# Fitting a nanobody to a DUF2288 protein

A tryptophan on a strand, among residues drawn mostly from helices, marks this site on a DUF2288 domain-containing protein from Alcanivoracaceae.

Target: MAEPDDRALLKAKLNQETARADWRELQPFFARGQTVAVAGDLDLIEVAVAFAEDRVEQIRQWRAQGRVDAVSDDQARGWFDAGQDMWTLVVKPWVLVQPVRPH

Starting nanobody: QVQLQESGGGLVQPGGSLRLSCAASGFTISGFRVYWVRQAPEKGLEWVSTILSYNGYAYYKDSVKGRFTVSRDNAKNTLYLQMNSLKPEDAAQYYCATRLGFWDFEGYRGQGTQVTVSS

This is the structural model for those sequences.
Amino acid sequence: MAEPDDRALLKAKLNQETARADWRELQPFFARGQTVAVAGDLDLIEVAVAFAEDRVEQIRQWRAQGRVDAVSDDQARGWFDAGQDMWTLVVKPWVLVQPVRPH
Amino acid sequence: QVQLQESGGGLVQPGGSLRLSCAASGFTISGFRVYWVRQAPEKGLEWVSTILSYNGYAYYKDSVKGRFTVSRDNAKNTLYLQMNSLKPEDAAQYYCATRLGFWDFEGYRGQGTQVTVSS
């Protein structure tokens, strides 16, 4: 009954829901502590799946590595000043964010 | 040592006002995003408001907008929550905090201050 393809459908949905936003537009979510920074070397979709499936141990590993964590005050300030463009993906109650790389 | 201490709670009638204080020691409060959160009996922790460090803007839960105002006194290293037009549903233990985790508090918070609203 439970099929591995359910995860594939989740990934496809999350990929379609990934959006681009200016960090300055995300301040209400940052203010509520809902924004999660995802390191540029991680696949935003894979991280979103881990949150959606409540993979606590995987998330703890990424936090220990400094690769997934709540957006810090220092990050937020820098991104605000720069008008940093962000890939965003909502996994309630979280908003996952990853800086859009410049060319 | 980082420490936060809330004060100013008490008993008030519906429609009344209270001013809560959040005194910080061991760090400069204006350098941090600071939350006000509350917890009513048998309920989870509820976000109320936040003041951001780098722009000074305050954000509020919809149900308290227009009634609650956050302010900061940098000389006293203290954050305030002015609560007006209080309702019975505002009764709770109120905390200020510097960091919230993914599933629970992960940063510093004080012991809280009780707000009771009864006729």

Every structure and binding verdict here is computed rather than measured. Numbering runs sequentially along each chain, following no antibody scheme.

## Round 1

Problem: What is the impact of F32Y/R33N/Y54S on predicted binding strength?

Solution: Predicted strength decreases. In CDR1, asparagine 33 hydrogen-bonds to target D73 but gives up arginine's salt bridge there and its bonds to the target backbone at F30 and V71. Position 32 loses a faint touch on D73. In CDR2, serine 54 reaches only target F80, whereas tyrosine also met Q27, F30, A76 and R77. The nanobody shifts, and no single mutation can be blamed.

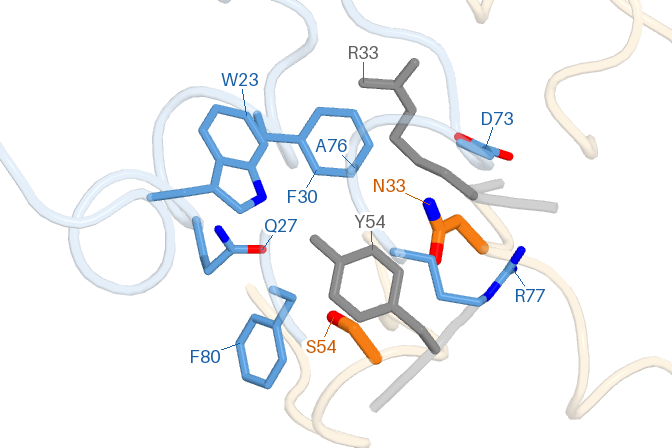
Y54S/R33N near target F30, D73 and F80, with old side chains gray, new ones orange and target residues blue. These views use one predicted model apiece and draw its polar contacts as dashes; only those that persist from model to model count as bonds in the text.

## Round 2

Problem: If R33Y/T50W were adopted, would it be worth keeping?

Solution: No, predicted binding declines sharply, and the nanobody cannot be placed reliably. Binder R33 and CDR2's T50 both hydrogen-bonded to target backbone, T50 at A31. Bulky rings may not fit so close to the main chain.

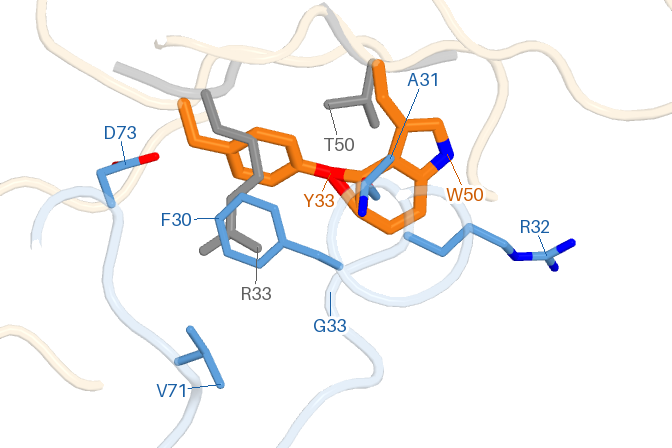
R33Y/T50W laid onto the earlier pose, near target F30, A31 and D73.

## Round 3

Problem: Would the S53K variant lose grip on the target?

Solution: Yes, its modelled grip loosens. This CDR2 serine grazed target D73 and R77, while lysine finds no lasting partner. Binder R33 loses its bond to target V71, suggesting an indirect disturbance.

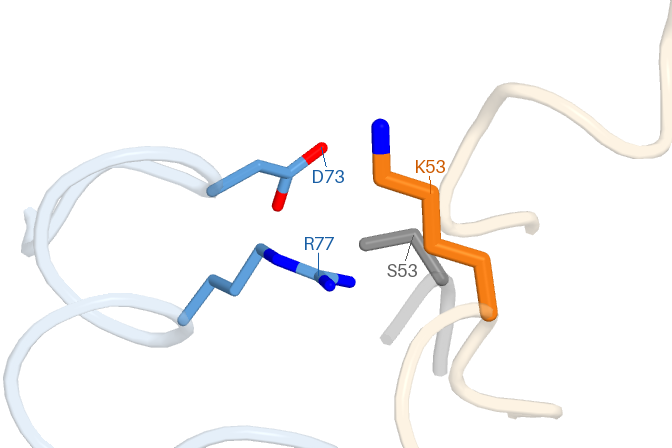
S53K near target D73 and R77.

## Round 4

Problem: Does F32K/R33H/T50W weaken the interaction?

Solution: Yes, the predicted interaction weakens greatly, leaving no trustworthy pose. Histidine probably cannot span target F30, V71 and D73 as arginine did, though either accompanying mutation could contribute.

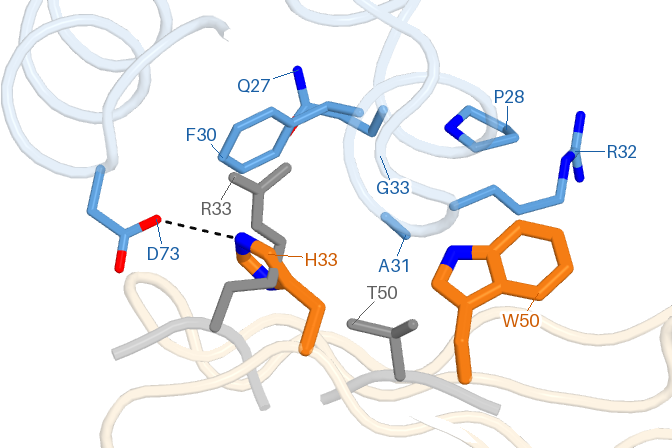
R33H/T50W near target F30, A31 and D73.

## Round 5

Problem: Would W103L count as affinity-maturing?

Solution: Yes, predicted affinity rises, making this the best design so far. In CDR3, tryptophan rested against target V56 and I59, and leucine keeps only I59. Binder D104 gains a salt bridge to target R60 and binder F105 meets R63, while binder F102 loses I59 and E106 loses its bridge to R63. The smaller side chain may let the loop resettle.

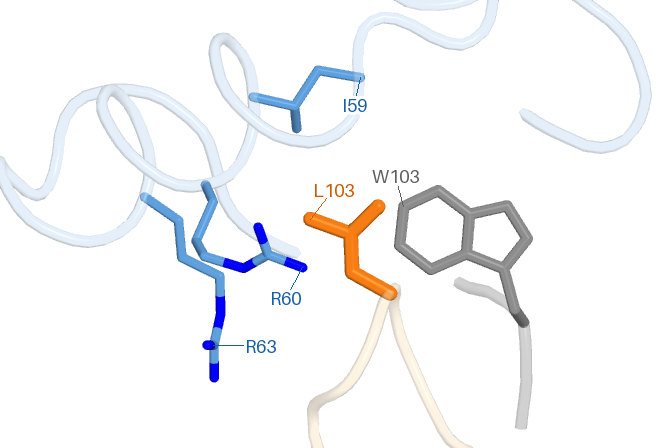
W103L near target I59, R60 and R63, with the old binder laid onto the new pose.

## Round 6

Problem: Can I add L52G/F102N/F105P without worrying about losing binding?

Solution: No, predicted binding drops steeply, and placement is uncertain. CDR2's L52 covered target F30 and A31. In CDR3, F102 nestled among target V36, F51, A70 and W94, and F105 leaned on R63. Losing so much nonpolar surface is a plausible cause.

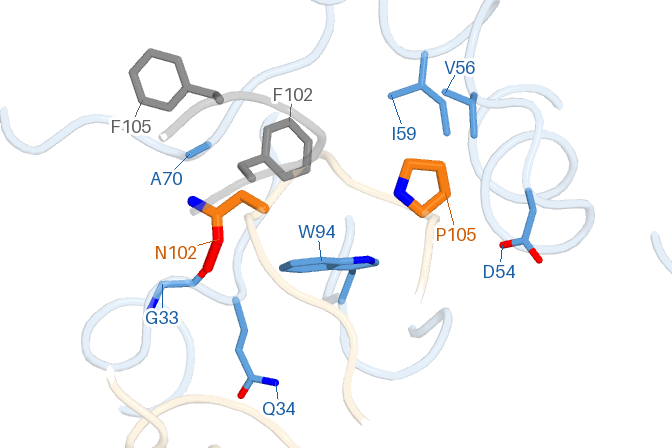
F102N/F105P near target I59, A70 and W94.

## Round 7

Problem: How does S53K affect predicted binding strength with W103L in place?

Solution: Predicted strength decreases greatly. Here serine hydrogen-bonds to target R77. Lysine instead contacts D73 and forms a salt bridge with D74, while binder T50 and L52 lose their packing against target A31. The new charge pair apparently cannot repay that disruption.

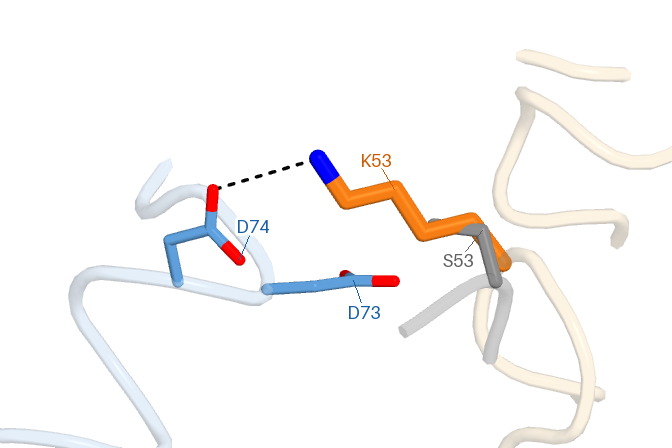
S53K near target D73 and D74, with the old binder laid onto the new pose.

## Round 8

Problem: Would S53K/F102N/F105P be worth keeping?

Solution: No, computed binding declines severely, with no dependable pose. The mutations remove the serine that bonded to target R77 and two rings that lay against R63, but their costs cannot be separated.

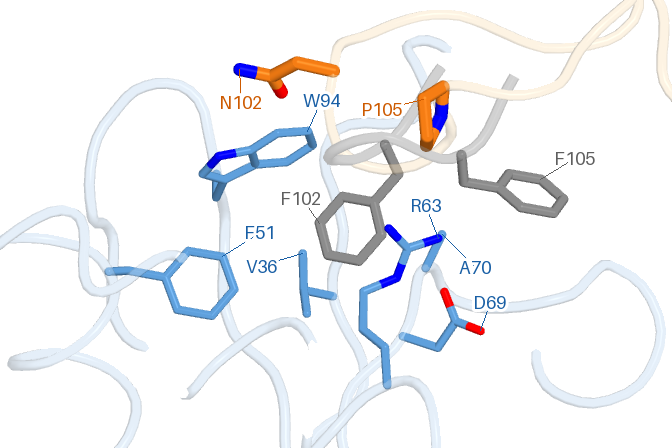
F102N/F105P near target F51, R63 and W94.

## Round 9

Problem: If S53K/F102N were made, would it lose grip?

Solution: Yes, its predicted grip loosens greatly, even without F105P. S53K alone was costly but still gave a definite pose. Adding F102N removes that, suggesting that a small polar amide suits the hydrophobic patch around target W94 poorly.

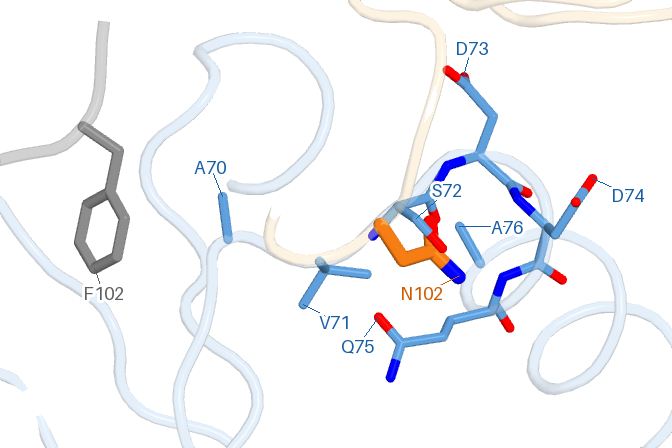
F102N laid onto the earlier pose, with target A70, V71 and D73.

## Round 10

Problem: Does S53K/Y57F weaken the interaction?

Solution: Yes, the modelled interaction is far weaker. Lysine 53 again exchanges target R77 for D73, and binder R33, L52 and Y59 each lose a contact. Neither ring at CDR2 position 57 steadily touches the target, so lysine is the likelier cause.

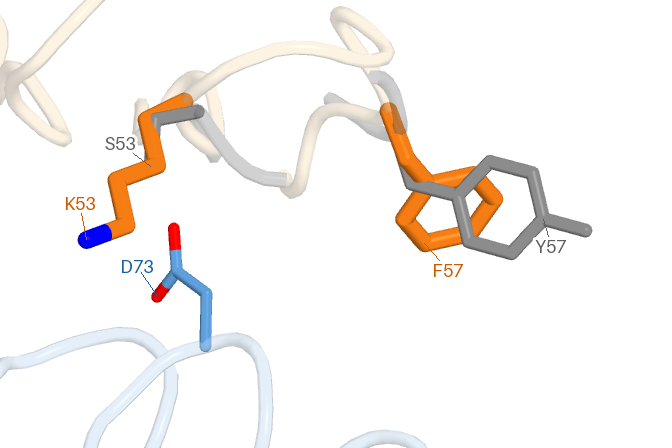
S53K/Y57F with target D73, the old binder laid onto the new pose.

## Round 11

Problem: Is Y54D/F105D an affinity-maturing change?

Solution: No, it badly erodes predicted affinity, and no reliable pose emerges. Binder Y54 lay across target F30, A76, R77 and F80, and F105 against R63. Even with arginines nearby, short charged aspartates seem poor substitutes for this pair of rings.

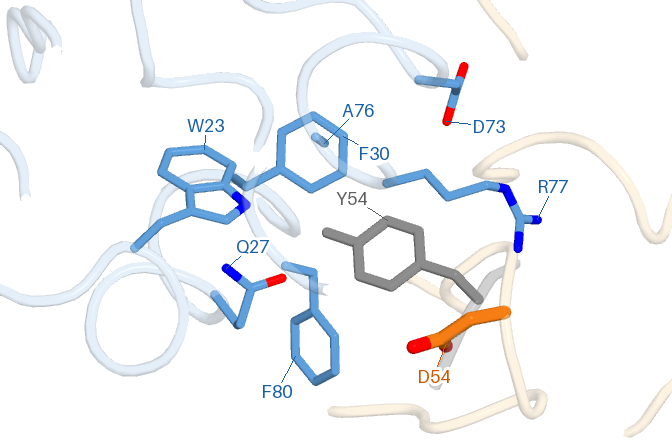
Y54D laid onto the earlier pose, near target F30, R77 and F80.

## Round 12

Problem: Can I order R33N/L52Y without risking binding?

Solution: No, binding is expected to fall heavily, and the pose is unresolved. Asparagine lacks arginine's charge for target D73, while tyrosine may crowd target F30 and A31, where leucine fitted.

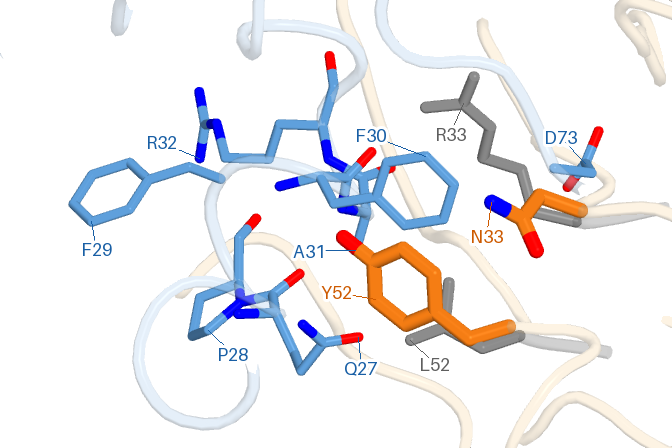
R33N/L52Y laid onto the earlier pose, near target F30, A31 and D73.

## Round 13

Problem: What does Y59H/F102E/L103V do to predicted binding strength?

Solution: Predicted strength decreases sharply. Histidine 59 in CDR2 preserves contact with target Q27, P28 and A31. Glutamate 102 forms a salt bridge with target R63 but abandons the hydrophobic patch, and valine 103 meets W94 instead of I59. Losing the ring at 102 probably matters most, though it is not isolated.

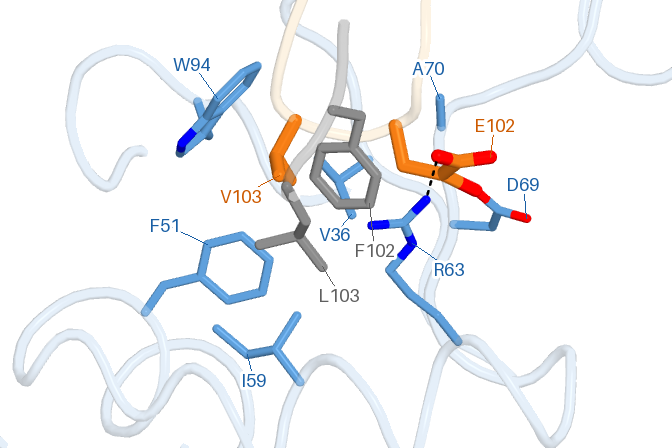
F102E/L103V near target I59, R63 and W94.

## Round 14

Problem: If N55Y/Y57F/R99K were adopted, would it be worth keeping?

Solution: Yes, predicted binding improves, and all three join the best design so far. In CDR2, asparagine 55 only brushed target F80, whereas tyrosine presses against F80 and D81 and hydrogen-bonds to D81. Phenylalanine 57 now reaches F80 too. Neither residue at CDR3 position 99 makes steady contact. The added aromatic packing plausibly outweighs CDR3's lost contacts with target I59 and R60.

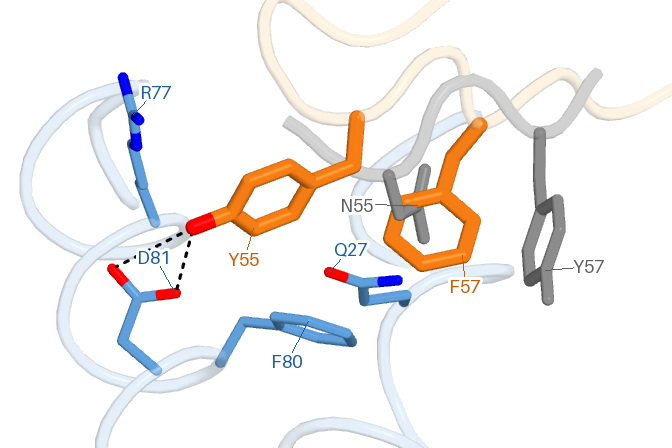
N55Y/Y57F near target F80 and D81.

## Round 15

Problem: Would the G31T/F105P variant lose grip?

Solution: No, its predicted grip tightens, and both mutations are kept. Their own contacts do not explain this: CDR1 position 31 still only skims target D73, and position 105 has no steady partner before or after. However, binder L103 gains target I59 and R60, and the backbone of binder F102 bonds to R63. Proline may help shape CDR3, but neither mutation is tested alone.

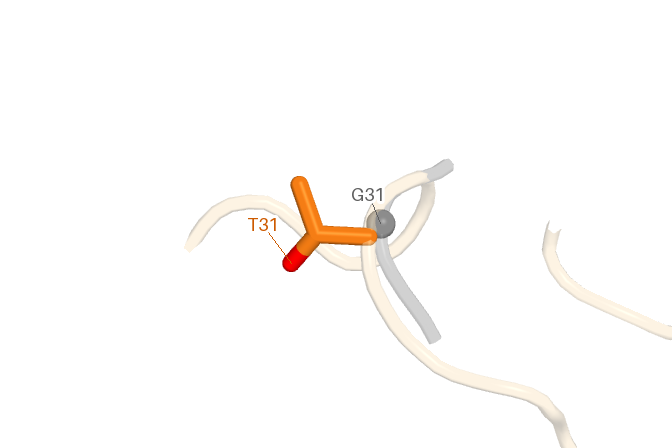
G31T, with no target residue close enough to draw.

## Round 16

Problem: Does R33L/Y54M/Y55F weaken the interaction?

Solution: Yes, the computed interaction weakens drastically, without a credible pose. The side chains that hydrogen-bonded to the target backbone, Q27 and D81 all become nonpolar, suggesting that hydrophobic bulk alone is insufficient here.

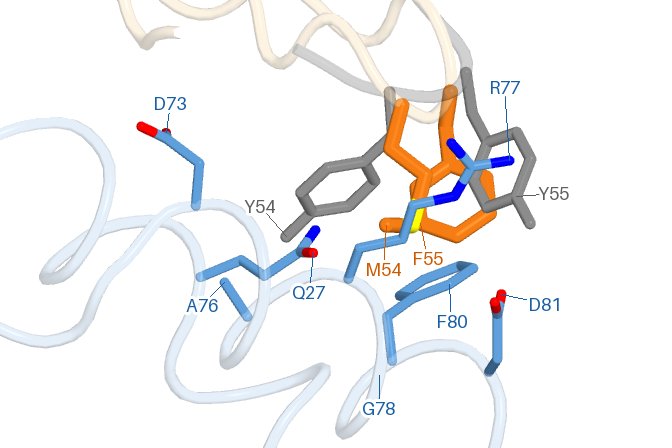
Y54M/Y55F laid onto the earlier pose, near target Q27, F80 and D81.

## Round 17

Problem: Would F32W/L52F be considered affinity-maturing?

Solution: No, predicted affinity erodes greatly. Position 32 still grazes target D73, and position 52 still covers F30 and A31. Yet binder Y54 loses its bond to target Q27 and its contact with A76, and binder Y35 loses G33. The larger side chains may displace their neighbours.

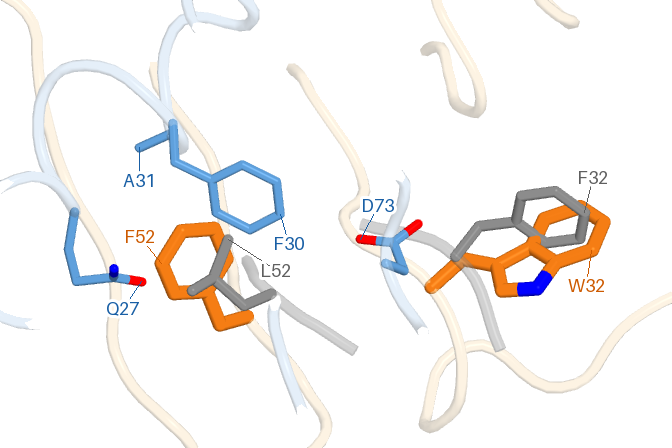
L52F/F32W near target F30, A31 and D73.

## What this target wants

The overall best design carries G31T/N55Y/Y57F/R99K/W103L/F105P. It has a confidently modelled interface and is predicted to bind far better than the start.

Final nanobody: QVQLQESGGGLVQPGGSLRLSCAASGFTISTFRVYWVRQAPEKGLEWVSTILSYYGFAYYKDSVKGRFTVSRDNAKNTLYLQMNSLKPEDAAQYYCATKLGFLDPEGYRGQGTQVTVSS

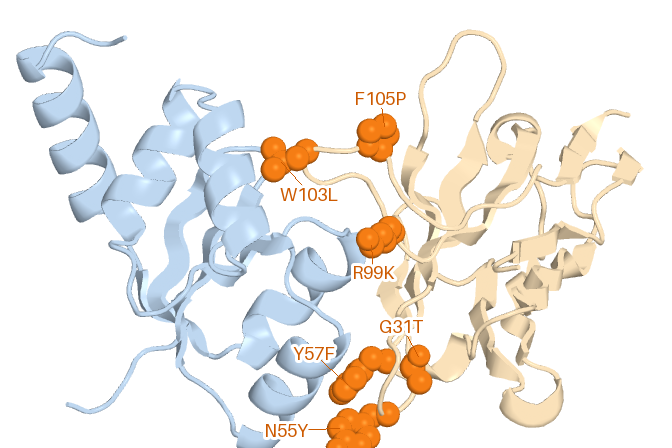
The final complex, with the target pale blue, the binder pale orange and mutated side chains as orange spheres.

The predictions favor arginine at binder position 33, reaching both target D73 and the backbone, and phenylalanine at 102 against target V36, F51 and W94. In CDR2, they favor modestly sized T50 and L52 beside target A31, serine at 53, and aromatic Y54, Y55 and F57 around target F80, with the tyrosines bonding to Q27 and D81. In CDR3, they favor leucine over tryptophan at 103, alongside an acidic D104 facing target R60 and R63.

They disfavor lysine at 53 and variants that replace R33 or Y54, enlarge 50 or 52, or make 102 polar. Only S53K and W103L are tested alone, so the other preferences are inferred from combinations and contacts.